Interviewer: This site on At4g17700, an uncharacterized Arabidopsis thaliana protein, mixes acidic, basic and hydrophobic side chains. How does an antibody cover it without burying charges unpaired?

The target is: MEEYEFLVRVREAGGFDIEHLMDTKPSSCVIGCREFDNNDDYNAHIVLFARMGIHKYNMIQGTNLQLSCVEKYNYRSPRVYSAFYITLIAKDPDACNSLVTFQTRVVEEGFNMTKLSCNIARPKPGPQENAALPRHSVDLEPVDVFYKGSLPEWPPEDAFNDNI

The starting Fv is: VH: EVQLVESGGGVVQPGRSLRLSCSASGFTFSDYAMSWVRQAPGKGLEWVAYISYDGSNTYYPDSVKGRFTISRDNSKNTLFLQMDSLRPEDTGVYFCAREWDYYYFDYWGQGTPVTVSS VL: DIQMTQSPSSLSASVGDRVTITCRASQDISNYLTWYQQTPGKAPKLLIYEASNLQTGVPSRFSGSGSGTDYTFTISSLQPEDIATYYCQQYYNLPYTFGQGTKLQIT

A model of the two together, with the target as the first chain:
């Protein structure tokens, strides 16, 4: 499959649930699907991005969702940015601690976290099309304002490539 | 600072060829896909060629397919457009543009004029 | 090919006015739409990507909205330096296609 055609299919699927497309991925595409693993050295980045998405949603919607766990994430790293499509479970204290599957997309320009943008932050839509959820891009504060610990080092580029 | 500088435009007769160049600086050229976009006098914009970051994929609209060839030399930070079998409707200013990964054009050159007339 | 239709083709407005330009796609483009500004004799400049996201360094008086096939570009308070032709472009599918442009003049 040509790279452009594959990327269109990824965009049509919304980027979060793309495991079924991975058998057709061209070798030129830098896209990976990962189950979240607490032993992964990159846990702090993914958890930070998940919290940023929840925070953005809470600010816009006036809610108080809290991160319960990260389920999975997909990444796309076409050399000049990394995009992370994170699926997580949020807890709603105002709804008897009910659990909500939640989606957030975070883009990191330059791999050094110089600029982070959250473009999608939403409860996972149902099986029916949901075009009513807003898509927003808001410049977030630099990572060092939110995170006081040492940031994890990024692995070599090929560490995200599962195509062996 | 990102800079894109086109050259090689001119006046040619129909059926002849031209080769445009775009010199890139201020960024890692080999990390970016590139495109050529043209603008006929007093008219709107038309995309005419795409090349992937390593040159392995190229795309063209039907209006120029088979006549135009996009290429790149990453060692010299240079993008090329070979235009064969030129027609009067190919007349316009040709811009070199940097793509944000199949999405949109974030930086443009100032353009080089091409006139195809007898 | 996806056809992009801009409206109006030209308009005049006074400094301080709210200006609105529309762009209609021949099919749903899922917000994969940019707005460019082209001042006379210059290259186009990216203002807005993904229908509503401001490019870095673009003044906040510029905004974009819309979904599906119908998109709107707004200047909240027109400034003298905003004299230009404005183009929408879809990047949902190849070939990339542009609207015909909207020429904005100040009275």
């Amino acid at each position: 499959m040509e790279e452009y055609e594959f990327l269109v299919r990824v965009r049509e699927a919304g980027g979060f649930d793309i495991e079924h497309l991975m058998d057709t991925k061209p070798s030129s595409c830098v896209i990976g699907c990962r189950e979240f693993d607490n032993n992964d050295d990159y846990n702090a980045h993914i958890v930070l991005f998940a919290r940023m998405g929840i925070h953005k949603y809470n600010m816009i919607q006036g809610t108080n969702l809290q991160l319960s766990c990260v389920e999975k994430y997909n990444y796309r790293s076409p050399r000049v940015y990394s995009a992370f499509y994170i699926t997580l479970i949020a807890k709603d204290p105002d709804a008897c601690n009910s659990l909500v599957t939640f989606q957030t997309r975070v883009v990191e320009e330059g791999f050094n976290m110089t600029k982070l943008s959250c473009n999608i932050a939403r409860p996972k839509p149902g099986p029916q099309e949901n075009a009513a959820l807003p898509r927003h891009s808001v410049d977030l504060e630099p990572v060092d304002v939110f995170y006081k610990g040492s940031l994890p080092e990024w692995p070599p580029e090929d560490a995200f490539n599962d195509n062996i | 600072e990102v800079q894109l500088v086109e050259s090689g435009g001119g006046v040619v007769q129909p059926g002849r060829s031209l080769r445009l160049s775009c010199s890139a600086s201020g960024f890692t050229f080999s990390d970016y896909a590139m495109s050529w976009v043209r603008q006929a006098p007093g008219k709107g914009l038309e995309w005419v060629a795409y090349i992937s970051y390593d040159g392995s994929n190229t795309y063209y609209p039907d209006s120029v397919k088979g006549r135009f060839t996009i290429s790149r030399d990453n060692s010299k930070n240079t993008l090329f457009l070979q235009m064969d079998s030129l027609r009067p409707e190919d007349t316009g200013v040709y811009f070199c543009a940097r793509e944000w990964d199949y999405y949109y054009f974030d930086y443009w050159g100032q353009g080089t004029p091409v006139t195809v007339s007898s | 090919d996806i056809q992009m239709t801009q409206s109006p083709s030209s308009l005049s407005a006074s400094v301080g006015d709210r200006v609105t330009i529309t762009c209609r796609a021949s099919q749903d483009i899922s917000n994969y739409l940019t707005w460019y500004q082209q001042t006379p004799g210059k290259a186009p400049k990216l203002l807005i990507y993904e229908a509503s996201n401001l490019q870095t360094g673009v003044p906040s008086r510029f905004s974009g909205s819309g979904s599906g096939t119908d998109y709107t570009f707004t200047i909240s308070s027109l400034q003298p330096e905003d004299i230009a032709t404005y183009y929408c472009q879809q990047y949902y599918n190849l070939p990339y296609t542009f609207g015909q442009g909207t020429k904005l003049q100040i009275t």

Designer: We can compare each mutant with the template, the best design so far. All structures and outcomes here are computed, with no experiment behind them. HC and LC mark the antibody's heavy and light chains, each numbered sequentially. The starting design has no reliable predicted placement on the target.

Interviewer: What does HC Y103L with LC E50D/N53D do?

Designer: The calculation finds it just as poor. With leucine replacing a CDR-H3 ring and two aspartates in CDR-L2, the placement remains uncertain, so the template stays.

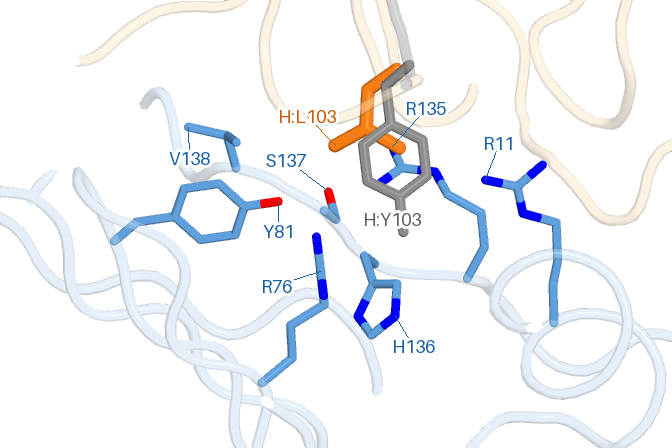
HC Y103L is shown with target R11, R76 and Y81, with the old side chain gray, the new one orange and target residues blue. The close-ups each come from a single predicted structure, whose polar contacts are dashed; the text counts only contacts that most of the models share.

Interviewer: And HC Y59R/Y103E with LC E50D?

Designer: It is no more favored than the start and is dropped. It adds a positive charge to CDR-H2 and a negative one to CDR-H3 while shortening a CDR-L2 acid, but yields no trustworthy contacts.

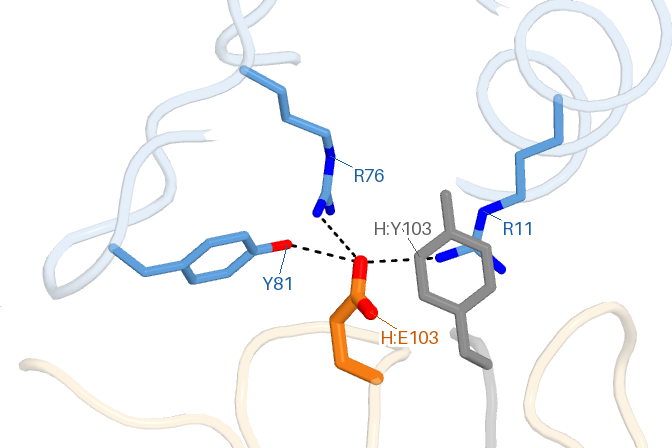
HC Y103E is shown with target R11, R76 and Y81.

Interviewer: What about HC Y103D with LC Y32W/E50D?

Designer: It fares equally poorly, yet becomes the template. The aspartates in CDR-H3 and CDR-L2 and the larger ring in CDR-L1 carry forward, still without a dependable placement.

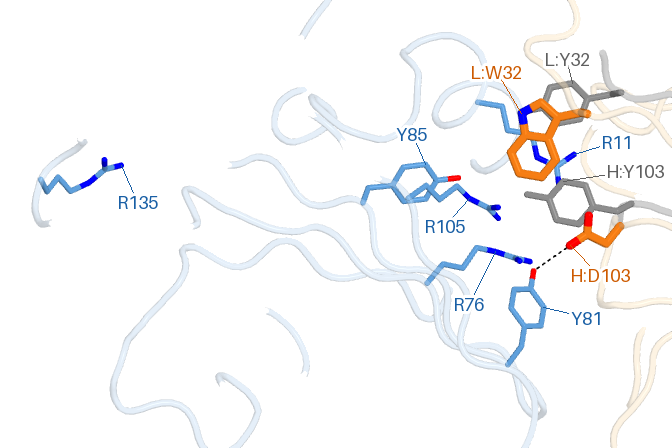
HC Y103D and LC Y32W are shown with target R11, R76, Y81 and R105.

Interviewer: How does HC D103E with LC N93R/Y96F fare?

Designer: The calculation strongly favors it, making it the template. A defined interface appears, where HC E103 forms salt bridges with target R11 and R105 and a hydrogen bond to target Y81. In CDR-L3, LC R93 only grazes target Y4, V8 and R11, and LC F96 makes no consistent contact. Glutamate reaches one carbon farther than aspartate, which may help it engage both arginines, but the three mutations cannot be credited separately.

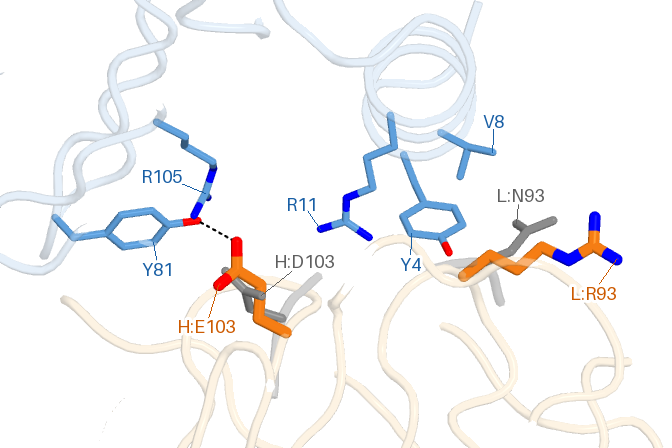
HC D103E and LC N93R are shown with target Y4, V8, R11, Y81 and R105.

Interviewer: What happens with HC Y102L?

Designer: It is neither favored nor disfavored, and tyrosine stays. That CDR-H3 ring rests against target Y4 and L7, whereas leucine merely brushes them and target R11. New hydrogen bonds from LC N31 and S52 to target N163 and D162, respectively, may compensate.

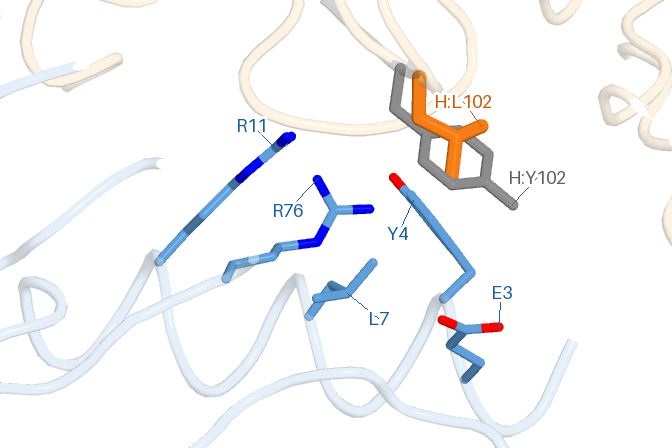
HC Y102L is shown with target Y4, L7 and R11.

Interviewer: And HC W100R with LC W32Y/R93N?

Designer: The calculation has no real preference, so the template holds. In CDR-H3, HC W100 lies against target Y81 and E109; arginine touches target V80 and Y81 and pairs its charge with E109. The smaller LC Y32 keeps target R11 but loses R105, while LC N93 hydrogen-bonds to target Y4 and contacts V8. The antibody shifts, and gains may offset losses.

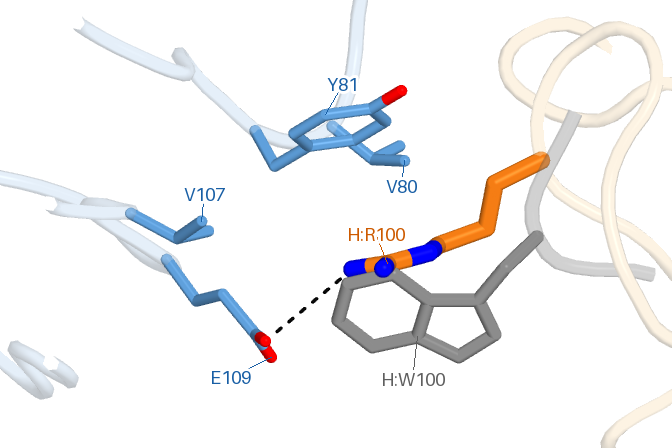
HC W100R is shown with target V80, Y81 and E109.

Interviewer: What about HC W100Y?

Designer: It is strongly disfavored, and tryptophan stays. Where the larger ring covers target Y81 and E109, tyrosine leaves the whole antibody without a reliable placement. Lost packing is a possible reason, but there are no new contacts to check that against.

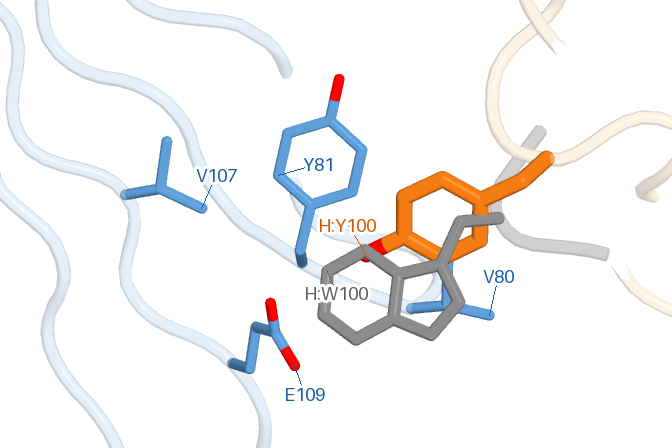
HC W100Y is shown with target Y81 and E109.

Interviewer: What does LC S30Y do?

Designer: It comes out about level and is not kept. The CDR-L1 serine has no lasting contact, whereas tyrosine hydrogen-bonds to target N130 and leans on N130 and A132. The antibody moves, gaining contacts with target E3 but losing others, including the hydrogen bond from HC E103 to target Y81.

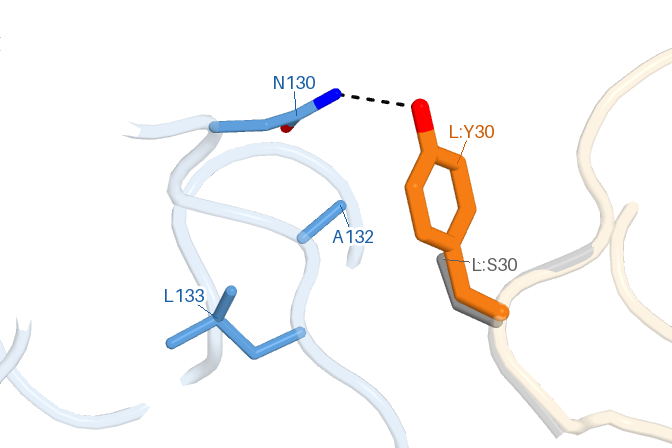
LC S30Y is shown with target N130 and A132, with the old binder laid onto the new pose.

Interviewer: And HC Y32W/W100R?

Designer: This pair is favored by the calculation and becomes the template. In CDR-H1, HC W32 sits against target V80, as tyrosine does. HC R100 preserves tryptophan's contacts with target Y81 and E109 and adds a salt bridge to E109. Arginine plausibly suits this spot because its long stem packs while its tip pairs with the acid, though this mutant does not separate the two mutations.

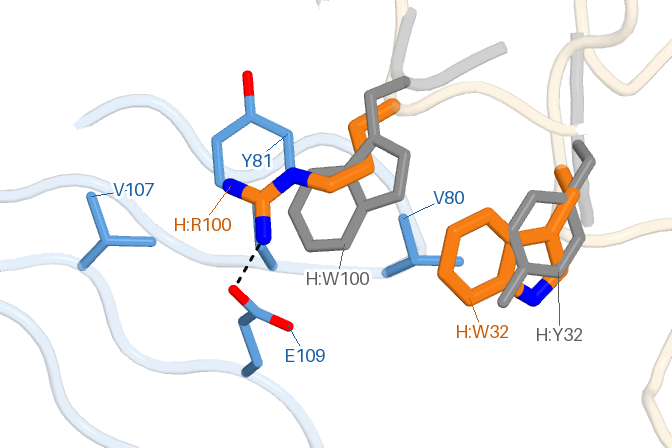
HC Y32W/W100R is shown with target V80, Y81 and E109.

Interviewer: How about HC S52K with LC N31D?

Designer: The prediction hardly changes, and neither is kept. In CDR-H2, lysine replaces an unengaged serine and forms a salt bridge with target E3. In CDR-L1, a faint contact with target N119 gives way to a hydrogen bond to the backbone of target R135. The antibody repositions, however, and HC E103 and LC W32 lose their contacts with target R105, perhaps cancelling the gains.

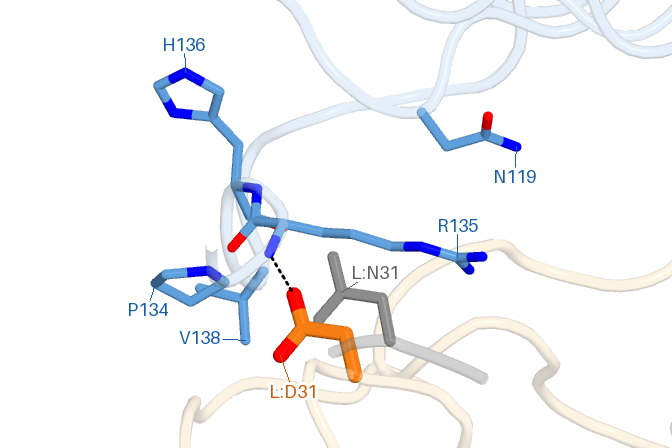
LC N31D is shown with target N119 and R135.

Interviewer: What does HC W32F do?

Designer: The calculation is roughly indifferent, so tryptophan remains. Phenylalanine also rests on target V80, suggesting that a smaller ring can serve. The antibody shifts, gaining a hydrogen bond from HC N57 to target E3 and giving up contacts with target R105.

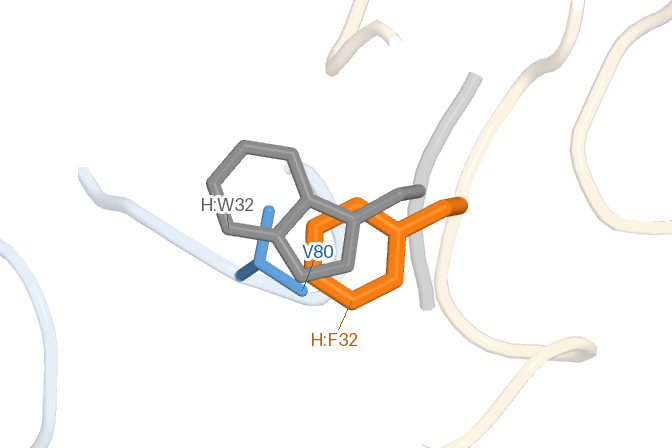
HC W32F is shown with target V80.

Interviewer: And HC W32Y/R100W with LC W32Y?

Designer: These reversions are disfavored and dropped. HC Y32 still meets target V80, but HC W100 cannot form the salt bridge with target E109, and LC Y32 reaches target R11 without R105. Either loss could contribute.

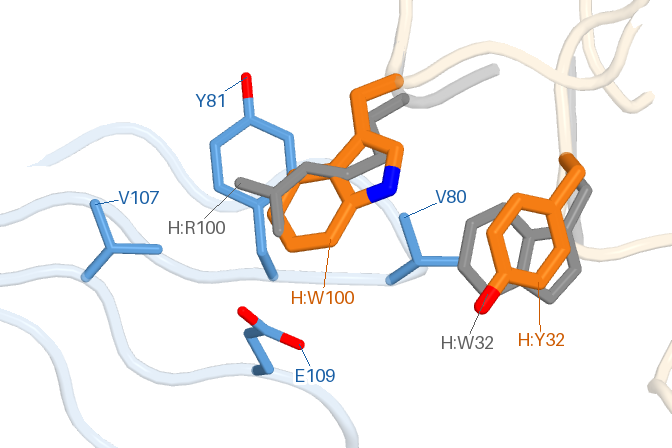
HC W32Y/R100W is shown with target V80, Y81 and E109.

Interviewer: What about LC W32Y/R93N?

Designer: The calculation disfavors it, leaving the template unchanged. In this template, LC R93 lies against target V8 and forms a salt bridge with target E12. Asparagine keeps the V8 contact but trades the bridge for hydrogen bonds to target Y4. Target R105 also loses its contacts with the LC 32 ring and HC E103.

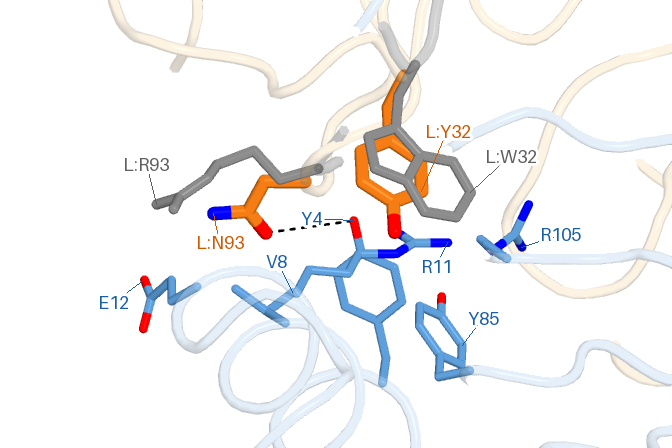
LC W32Y/R93N is shown with target Y4, V8, R11, E12 and R105.

Interviewer: And LC R93N alone?

Designer: It is disfavored, so arginine stays. A hydrogen bond to target Y4 again replaces the salt bridge with target E12, and the antibody shifts and loses contacts with target R105. Because those R105 contacts also vanish in mutants that come out level, the lost E12 bridge is the likelier explanation.

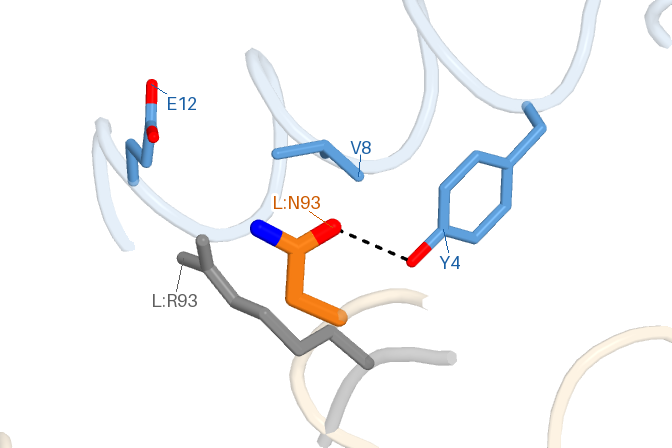
LC R93N is shown with target Y4, V8 and E12.

Interviewer: Which design is best overall?

Designer: The one carrying HC Y32W/W100R/Y103E and LC Y32W/E50D/N93R/Y96F. It is strongly favored over the start, and its interface is predicted with moderate confidence.

Its sequence is: VH: EVQLVESGGGVVQPGRSLRLSCSASGFTFSDWAMSWVRQAPGKGLEWVAYISYDGSNTYYPDSVKGRFTISRDNSKNTLFLQMDSLRPEDTGVYFCARERDYEYFDYWGQGTPVTVSS VL: DIQMTQSPSSLSASVGDRVTITCRASQDISNWLTWYQQTPGKAPKLLIYDASNLQTGVPSRFSGSGSGTDYTFTISSLQPEDIATYYCQQYYRLPFTFGQGTKLQIT

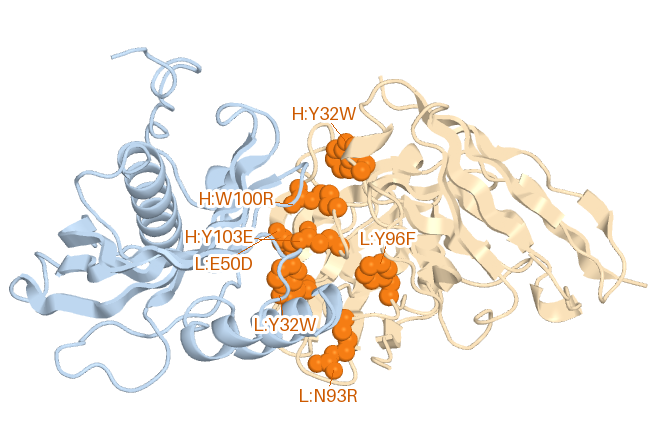
The whole final complex is shown with the target pale blue, the binder pale orange and side chains that differ from the start as orange spheres.

Interviewer: So what does this target want from a binder?

Designer: The predictions favor matched charges on long side chains: glutamate at HC 103 for target R11 and R105, arginine at HC 100 for target E109, and arginine at LC 93 for target E12. Only the last is supported by a single mutation. HC D31 and D101 also pair with target R79 and R76, respectively.

Aromatic rings supply the surrounding packing, with HC 32 on target V80, HC Y102 on target Y4 and L7, and LC W32 on target R11 and R105. Phenylalanine is tolerated at HC 32, as is leucine at HC 102. The predictions argue against tyrosine at HC 100 and asparagine at LC 93, and show no benefit from extra peripheral contacts that come at the expense of central ones.